The binder covers a patch of a glutathione transferase from Pseudomonadota that is made mostly of loops, with a little strand and helix. It is an 82-residue minibinder that meets this surface mainly through its third helix, helped by the preceding loop and its N-terminal end.

Target: MIEGINHITLTVSDLPRSLAFYERLGLRRRMTSPRSAYLEAGSLWLCLVKGDAIPAQDYSHIALHVAPAQFDTMAQRLADLPSWQENTSPGKSLYIQDPDGHKLELHAGTLEERLGALSRDPRPDRQIT

Starting binder: QPTMLEAVLRAIERMRRLMASSRNLSREIRRLKRRHERELREIEREARKLARKDLDFEDRHIAQGQFSTRIAALAREFRRRQ

Modelled complex:
């Protein structure tokens, strides 16, 4: 039975540059080598692998949790980063790209909060369980 | 909060500003700007058409993200090539 995400791996074109980027998001480096690096934040294990990065051209992205109390501070720190989407959904979100164009979301909400918001606008073609 | 269309139009404007700020006057960059401008006009047309539909907030947000992703891809290509 699956119990969650063990790790996420991203291909990056420049390990030092990507390490600096993710450390700016608050991740801590736990291993580095010429071809890969491991970063950690809470239970998140992020693996960076050097290679020819091909970021998704569609809506695919990774959402990282930020504690609600820290969100505004973090958003202010990151205000100079290019955004790939302006938030128009419930909860606080910041949509940024890493140096290779991998799409990230920083989100302070929960699944239960999102389900609650959806239930207040019921639609016949949606099922909430 | 902005509407989906307002958010897409702002993203289009930011991309136009990026292209206008380039100091590279080569024929290659001029052709790239023209191609990107054509794509931006298509994105705007599609977004305006979709904005007339009755979508819930999640479906509007997803559509916005799909448009914004296309614009972000143009910006990334332009930065790489200028």

All structures and binding outcomes here are computed, not measured. Each variant is built on the baseline, the best design so far, and compared with it. Replacements are always in the binder, and target residues are labelled as such.

## Positions 61 and 65

Problem: In helix 3, H61 hydrogen-bonds to target Q85, T88 and Y95, while G65 only grazes target Y59, W84 and Q85. Is H61M with G65W expected to enhance or reduce affinity?

Solution: It is expected to enhance it greatly, and becomes the baseline. M61 keeps a backbone hydrogen bond to target Q85 and rests against target Q85, T88, S89 and Y95. W65 spreads over target Q57, D58, Y59 and W84. Its broad ring plausibly covers surface that glycine leaves bare, though either replacement could contribute.

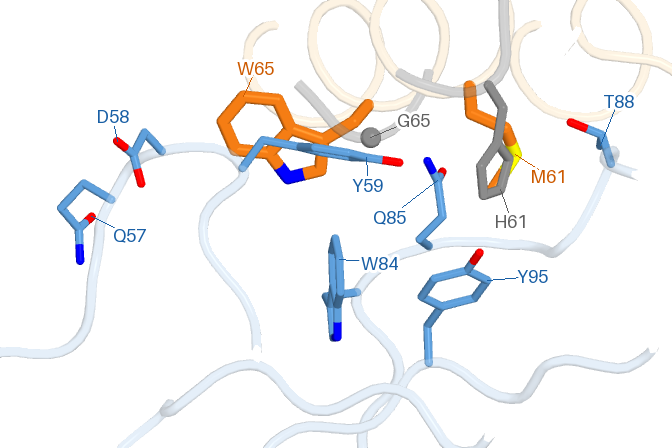
H61M and G65W near target Y59, W84, Q85 and Y95, with old side chains gray, new ones orange and target residues blue. Dashes in these pictures mark polar contacts in a single prediction; the text counts only contacts that most of the models share.

## Asparagine at 61, glycine at 65

Problem: M61 lies against target Q85 and Y95, and W65 against target Y59 and W84. Is binding enhanced by M61N with W65G?

Solution: No, predicted binding is diminished. N61 hydrogen-bonds to target Y59 and Q85, and the G65 backbone to target Q85. These bonds apparently cannot repay the lost nonpolar contact.

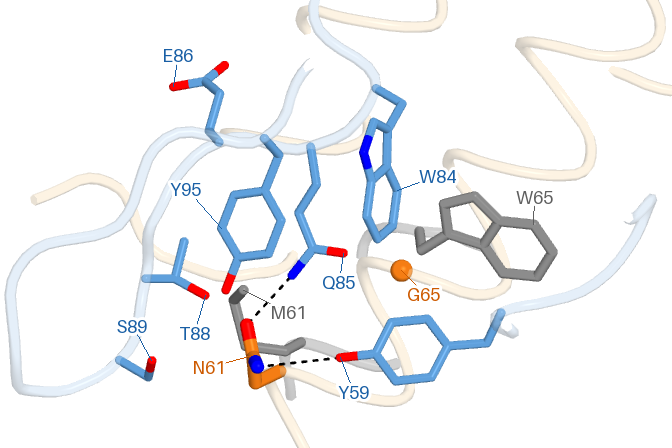
M61N and W65G near target Y59, W84, Q85 and Y95.

## Tryptophans in helix 3

Problem: F57 sits against target S89, P90, R114 and L118, and M61 against target Q85, T88, S89 and Y95. If built, would F57W with M61W beat the baseline?

Solution: Probably not; it is predicted to fall far short. No reliable bound arrangement emerges. Such large rings, a helical turn apart, may crowd the interface.

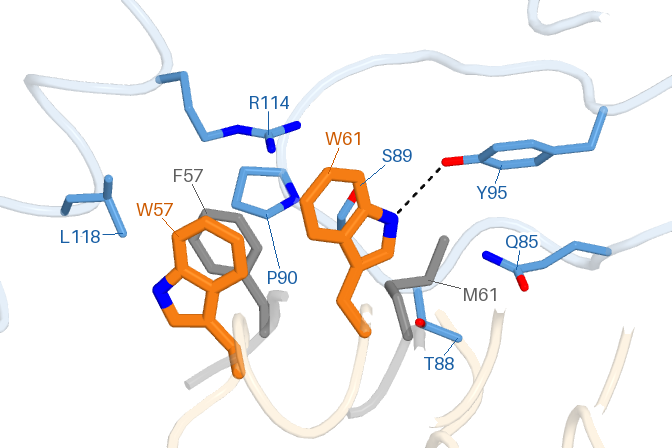
F57W and M61W near target Q85, P90, Y95 and L118.

## Positions 58 and 65

Problem: Binder E58 forms a salt bridge with target R114, and W65 covers target Y59 and W84. Does E58D with W65G compromise recognition?

Solution: Yes, predicted recognition is compromised. Binder D58 keeps the salt bridge, while G65 offers only a backbone hydrogen bond to target Q85. The missing ring is the likelier cause.

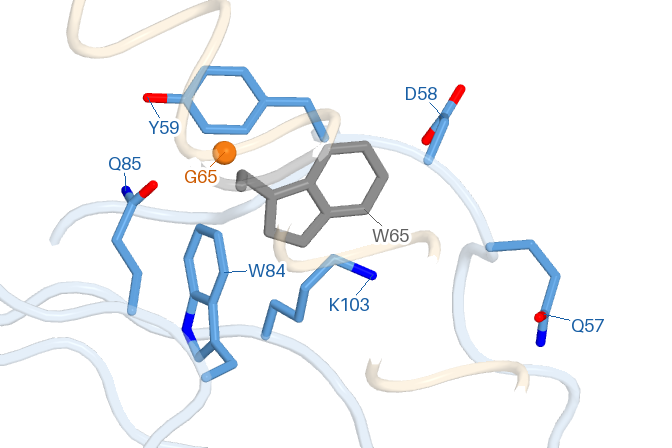
W65G near target Q57, D58, Y59 and W84.

## The acids at 56 and 58

Problem: Binder D56, in the loop before helix 3, pairs with target R126, and binder E58 with target R114. Is D56H with E58L harmful or helpful?

Solution: Harmful, according to the prediction. H56 only brushes target L118, R123 and R126, and L58 hardly reaches target Y59. Both salt bridges vanish, suggesting that this arginine-rich edge prefers acidic partners.

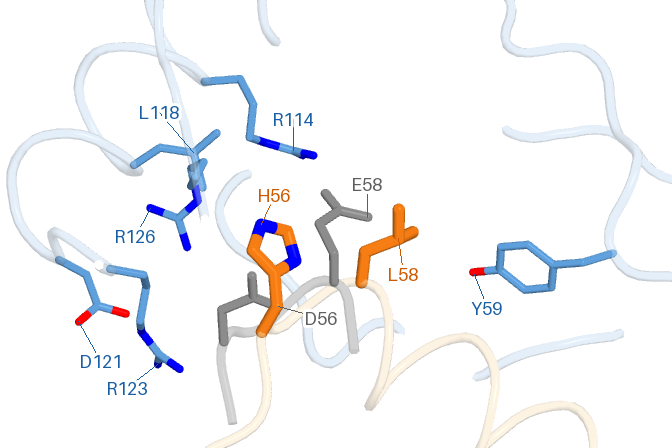
D56H and E58L near target R114, R123 and R126.

## Positions 7 and 64

Problem: A7, in helix 1, touches target E86. Q64, in helix 3, hydrogen-bonds to target Q85, T88 and the E86 backbone. Would A7F with Q64I mature affinity?

Solution: No, it erodes predicted affinity. F7 contacts target E86 and T88, but I64 only leans on target T88, and binder R10 loses its salt bridge to target E86. Greasy side chains seem poor substitutes along this polar loop.

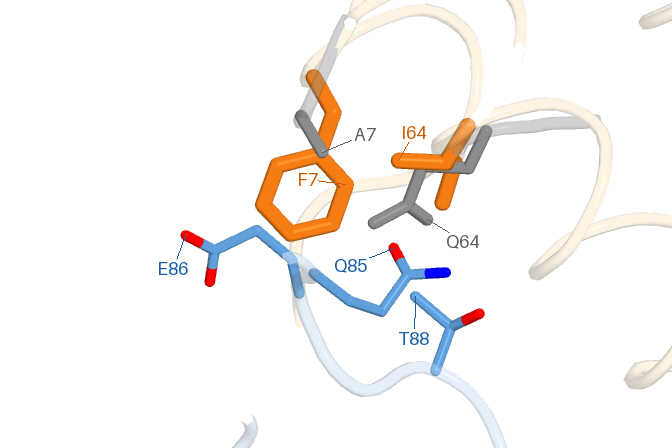
A7F and Q64I near target Q85, E86 and T88.

## Positions 57 and 72

Problem: F57 contacts target S89, P90, R114 and L118, while A72, farther along helix 3, has no lasting target contact. Should F57L with A72R raise or lower affinity?

Solution: It is expected to raise it, and becomes the baseline. L57 keeps the same partners, and R72 lies against target W84 and hydrogen-bonds to its backbone. Leucine seems large enough for its site and arginine extends the interface, but their contributions cannot be separated.

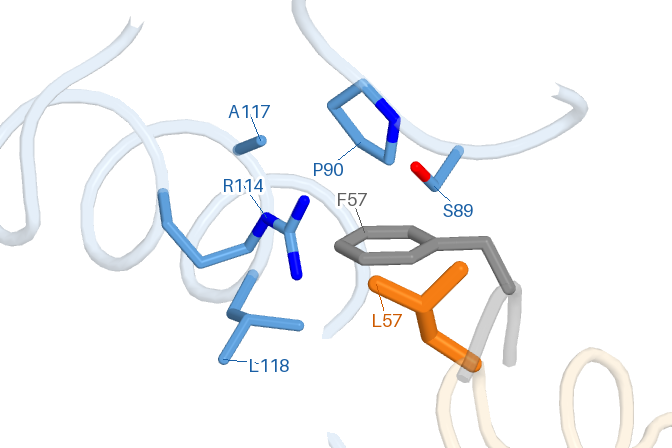
F57L near target S89, P90, R114 and L118.

## Asparagines at 54 and 76

Problem: Loop residue D54 holds target R123 through a salt bridge and a backbone hydrogen bond. R76, in helix 3, has no stable target contact in this baseline. Is binding enhanced by D54N with R76N?

Solution: Yes, predicted binding is enhanced, and both replacements are carried forward. N54 keeps only the backbone bond, and N76 stays out of contact. Binder D56 now rests on target R123, though close to the like-charged target D121. The contacts do not clearly explain the gain.

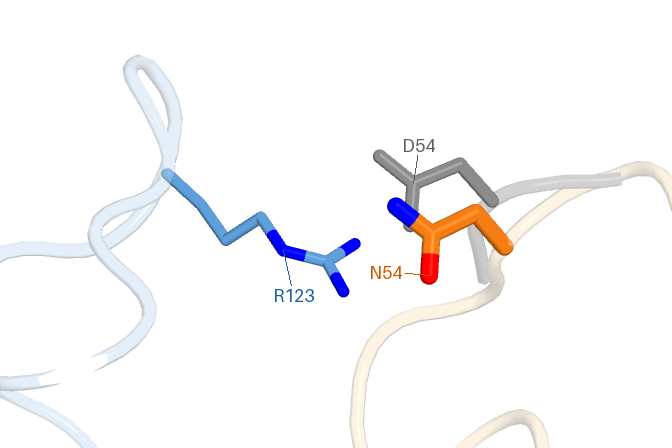
D54N beside target R123.

## Positions 2 and 56

Problem: P2, at the N-terminus, touches target T88. D56 lies against target R123 and pairs with target R126, near the acidic target D121 and D125. Would P2Y with D56T outperform the baseline?

Solution: Probably not; predicted binding is far weaker. Y2 contacts target E86. T56 still touches target R123, but the salt bridge to target R126 disappears, as does the one between binder E58 and target R114. Those pairings may matter more than relief from the neighboring acids.

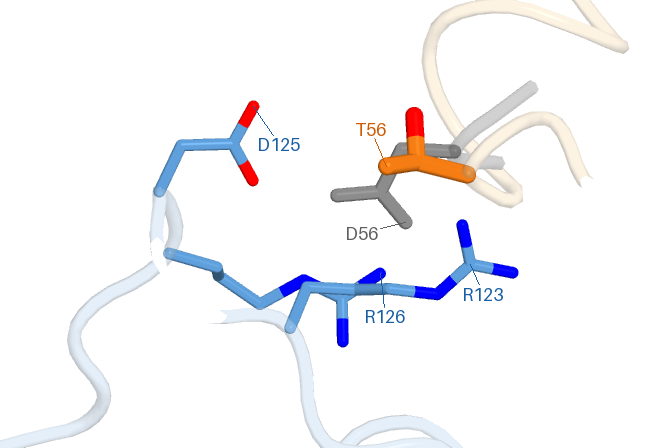
D56T near target R123, D125 and R126.

## Positions 50 and 59

Problem: Neither L50 in helix 2 nor binder D59 in helix 3 consistently touches the target. Does L50A with D59E compromise recognition?

Solution: No, predicted recognition is essentially unaffected, and the baseline stays. Both new residues remain out of contact, which probably explains the tie.

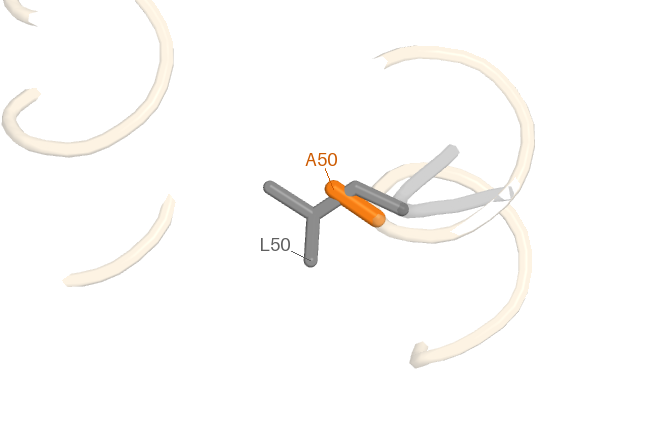
L50A, with no target residue close enough to draw.

## Positions 25 and 36

Problem: L25, in a loop, and H36, in helix 2, make no lasting target contact. Is L25N with H36F harmful or helpful?

Solution: Neither, the prediction suggests, so neither is kept. N25 and F36 do not engage the target either, so their altered polarity presumably goes unnoticed there.

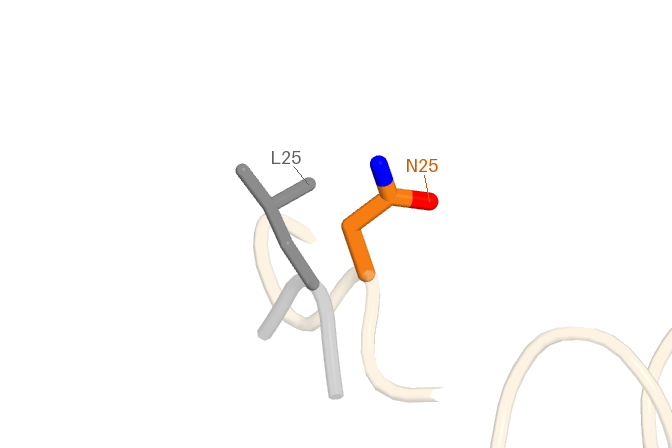
L25N, with no target residue near enough to show.

## Positions 4 and 56

Problem: M4, in helix 1, skims target T88, while D56 contacts target R123 and pairs with target R126. Would M4I with D56Q count as affinity maturation?

Solution: No, predicted affinity erodes sharply, and the binder cannot be placed with confidence. Glutamine cannot form a salt bridge, so lost charge is again a suspect, although M4I may share the blame.

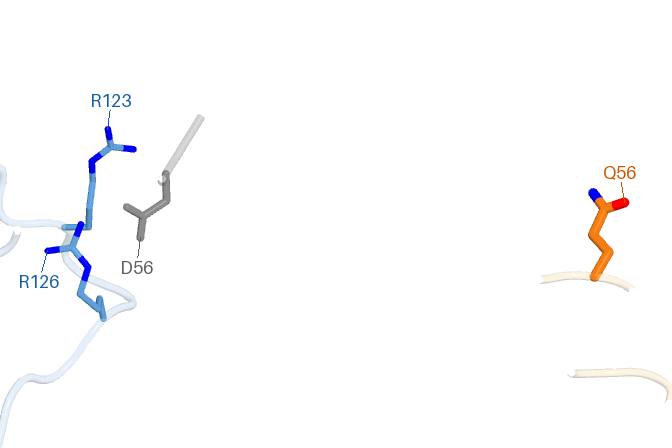
D56Q near target R123 and R126, with the variant laid onto the earlier design's pose.

## Positions 50 and 74

Problem: L50 in helix 2 and L74 in helix 3 both lack steady target partners. Is L50A with L74M expected to enhance or reduce affinity?

Solution: It is expected to do neither, leaving the baseline in place. A50 and M74 gain no partners, so the interface probably sees little difference.

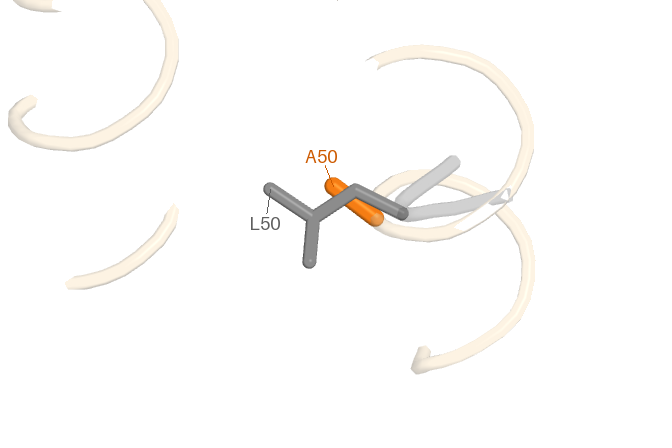
L50A, with no target residue within drawing range.

## Positions 2 and 55

Problem: P2 rests on target T88, and loop residue L55 hydrogen-bonds through its backbone to target R123. Do P2R and L55W together enhance binding?

Solution: No, modelled binding is diminished. R2 gains a salt bridge with target E86 and W55 keeps the backbone bond, but binder Q1 loses its hydrogen bond to target N87. Proline's rigidity may help position the N-terminus, though the contacts leave the cause uncertain.

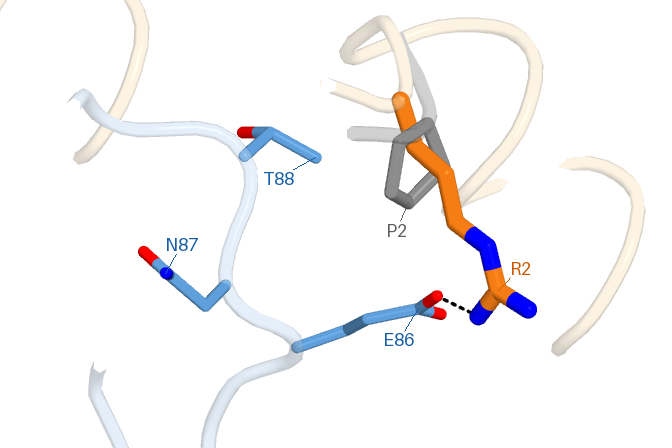
P2R near target E86, N87 and T88.

## Leucines at 2 and 65

Problem: P2 touches target T88, and W65 spans target Q57, D58, Y59 and W84. Would P2L with W65L bind better than the baseline?

Solution: Probably not; it is predicted to fall short. L2 contacts target E86 and T88, and binder Q1 again lets go of target N87. L65 reaches only target Y59 and W84, suggesting that leucine is too small to cover the whole patch.

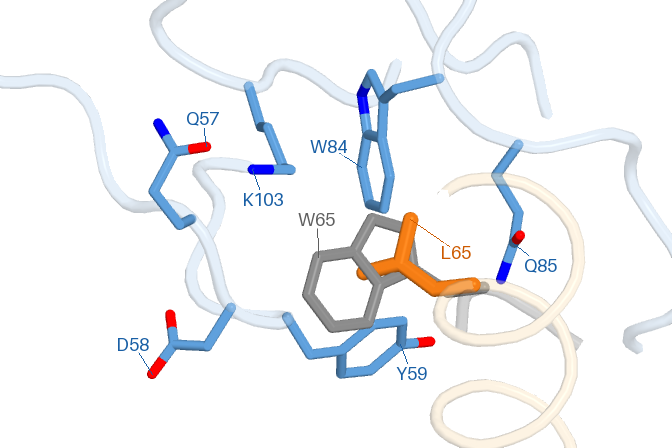
W65L near target Q57, D58, Y59 and W84.

## Positions 7 and 65

Problem: A7 sits against target E86, and W65 against the patch around target Y59 and W84. Does A7V with W65G compromise recognition?

Solution: Yes, predicted recognition is severely compromised, with no dependable binding geometry. Removing the ring probably hurts, and a branched valine near target E86 may add to the damage.

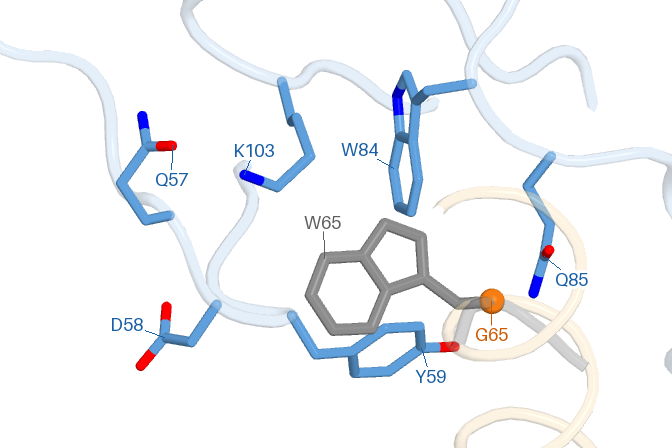
W65G near target Y59 and W84, with the variant laid onto the earlier design's pose.

## Positions 1 and 65

Problem: Q1 hydrogen-bonds to target N87 and the backbone of target S89 and G91, while W65 lies on target Y59 and W84. Is Q1H with W65K harmful or helpful?

Solution: Very harmful in the prediction, which finds no convincing placement. Lysine lacks a flat aromatic face and might be repelled by nearby target K103, while histidine may not reproduce glutamine's bonds.

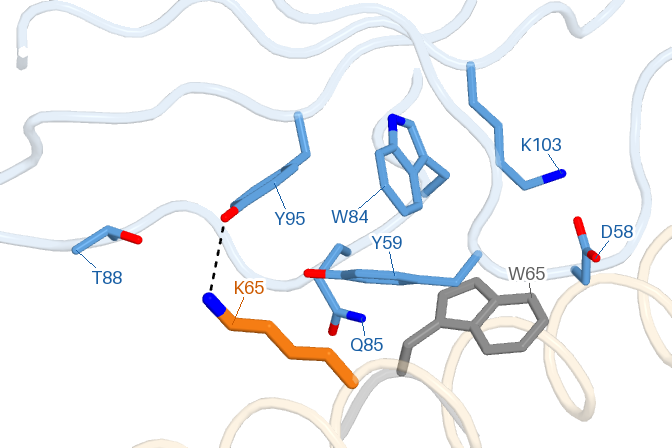
W65K near target D58, Y59, W84 and K103.

## Positions 57 and 65

Problem: L57 nestles against target P90 and L118, and W65 against target Y59 and W84. Would L57Q with W65I be an affinity-maturing change?

Solution: No, computed affinity drops steeply, and the bound position is uncertain. A polar side chain at 57 and a smaller one at 65 plausibly weaken both hydrophobic anchors at once.

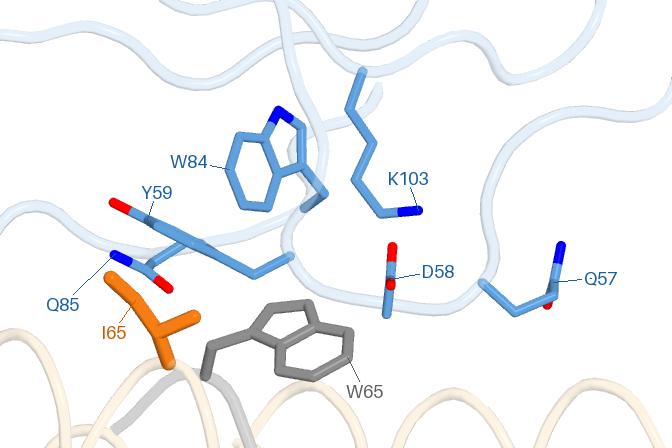
W65I near target Q57, D58, Y59 and W84.

## Positions 55 and 64

Problem: The L55 backbone bonds to target R123, and Q64 hydrogen-bonds to target T88 and the target E86 backbone. Is L55D with Q64L expected to strengthen or weaken binding?

Solution: It is expected to weaken it greatly, leaving no trustworthy model of the complex. Leucine, like isoleucine earlier, cannot make glutamine's side-chain hydrogen bonds. That is a plausible cause, though L55D may also contribute.

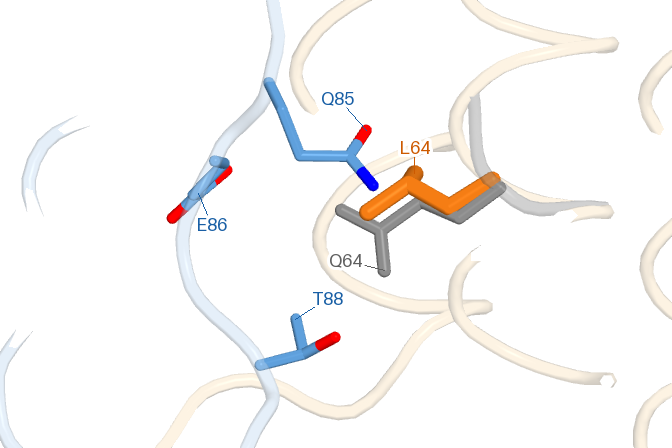
Q64L near target Q85, E86 and T88, with the variant laid onto the earlier design's pose.

## What this target wants

The best design overall carries D54N, F57L, H61M, G65W, A72R and R76N. It is predicted to bind far better than the start, with a confidently modelled interface.

Final binder: QPTMLEAVLRAIERMRRLMASSRNLSREIRRLKRRHERELREIEREARKLARKNLDLEDRMIAQWQFSTRIRALANEFRRRQ

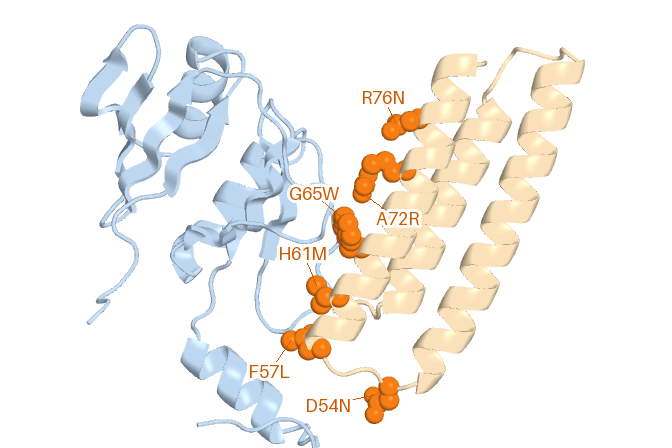
The final complex, with the target pale blue, the binder pale orange and side chains that differ from the start as orange spheres.

Because replacements come in pairs, each preference is an inference. The predictions favor a hydrophobic ridge along helix 3: leucine at 57 against target P90 and L118, methionine at 61 by target T88 and S89, and tryptophan at 65 over target Q57, D58, Y59 and W84. Arginine at 72 extends this face to the target W84 backbone.

Around that ridge, they favor polar partners. Acids at binder positions 56 and 58 meet target R126 and R114, while 54 can be neutral. Binder Q64, Q1 and R10 engage the target loop from Q85 to G91, with the small A7 and rigid P2 alongside.

The predictions argue against giving up W65, removing the charge at 56, making 64 hydrophobic, replacing P2 or putting tryptophans at both 57 and 61. The replacements tried at binder positions 25, 36, 50, 59 and 74, which lack steady target contacts, leave predicted binding about the same.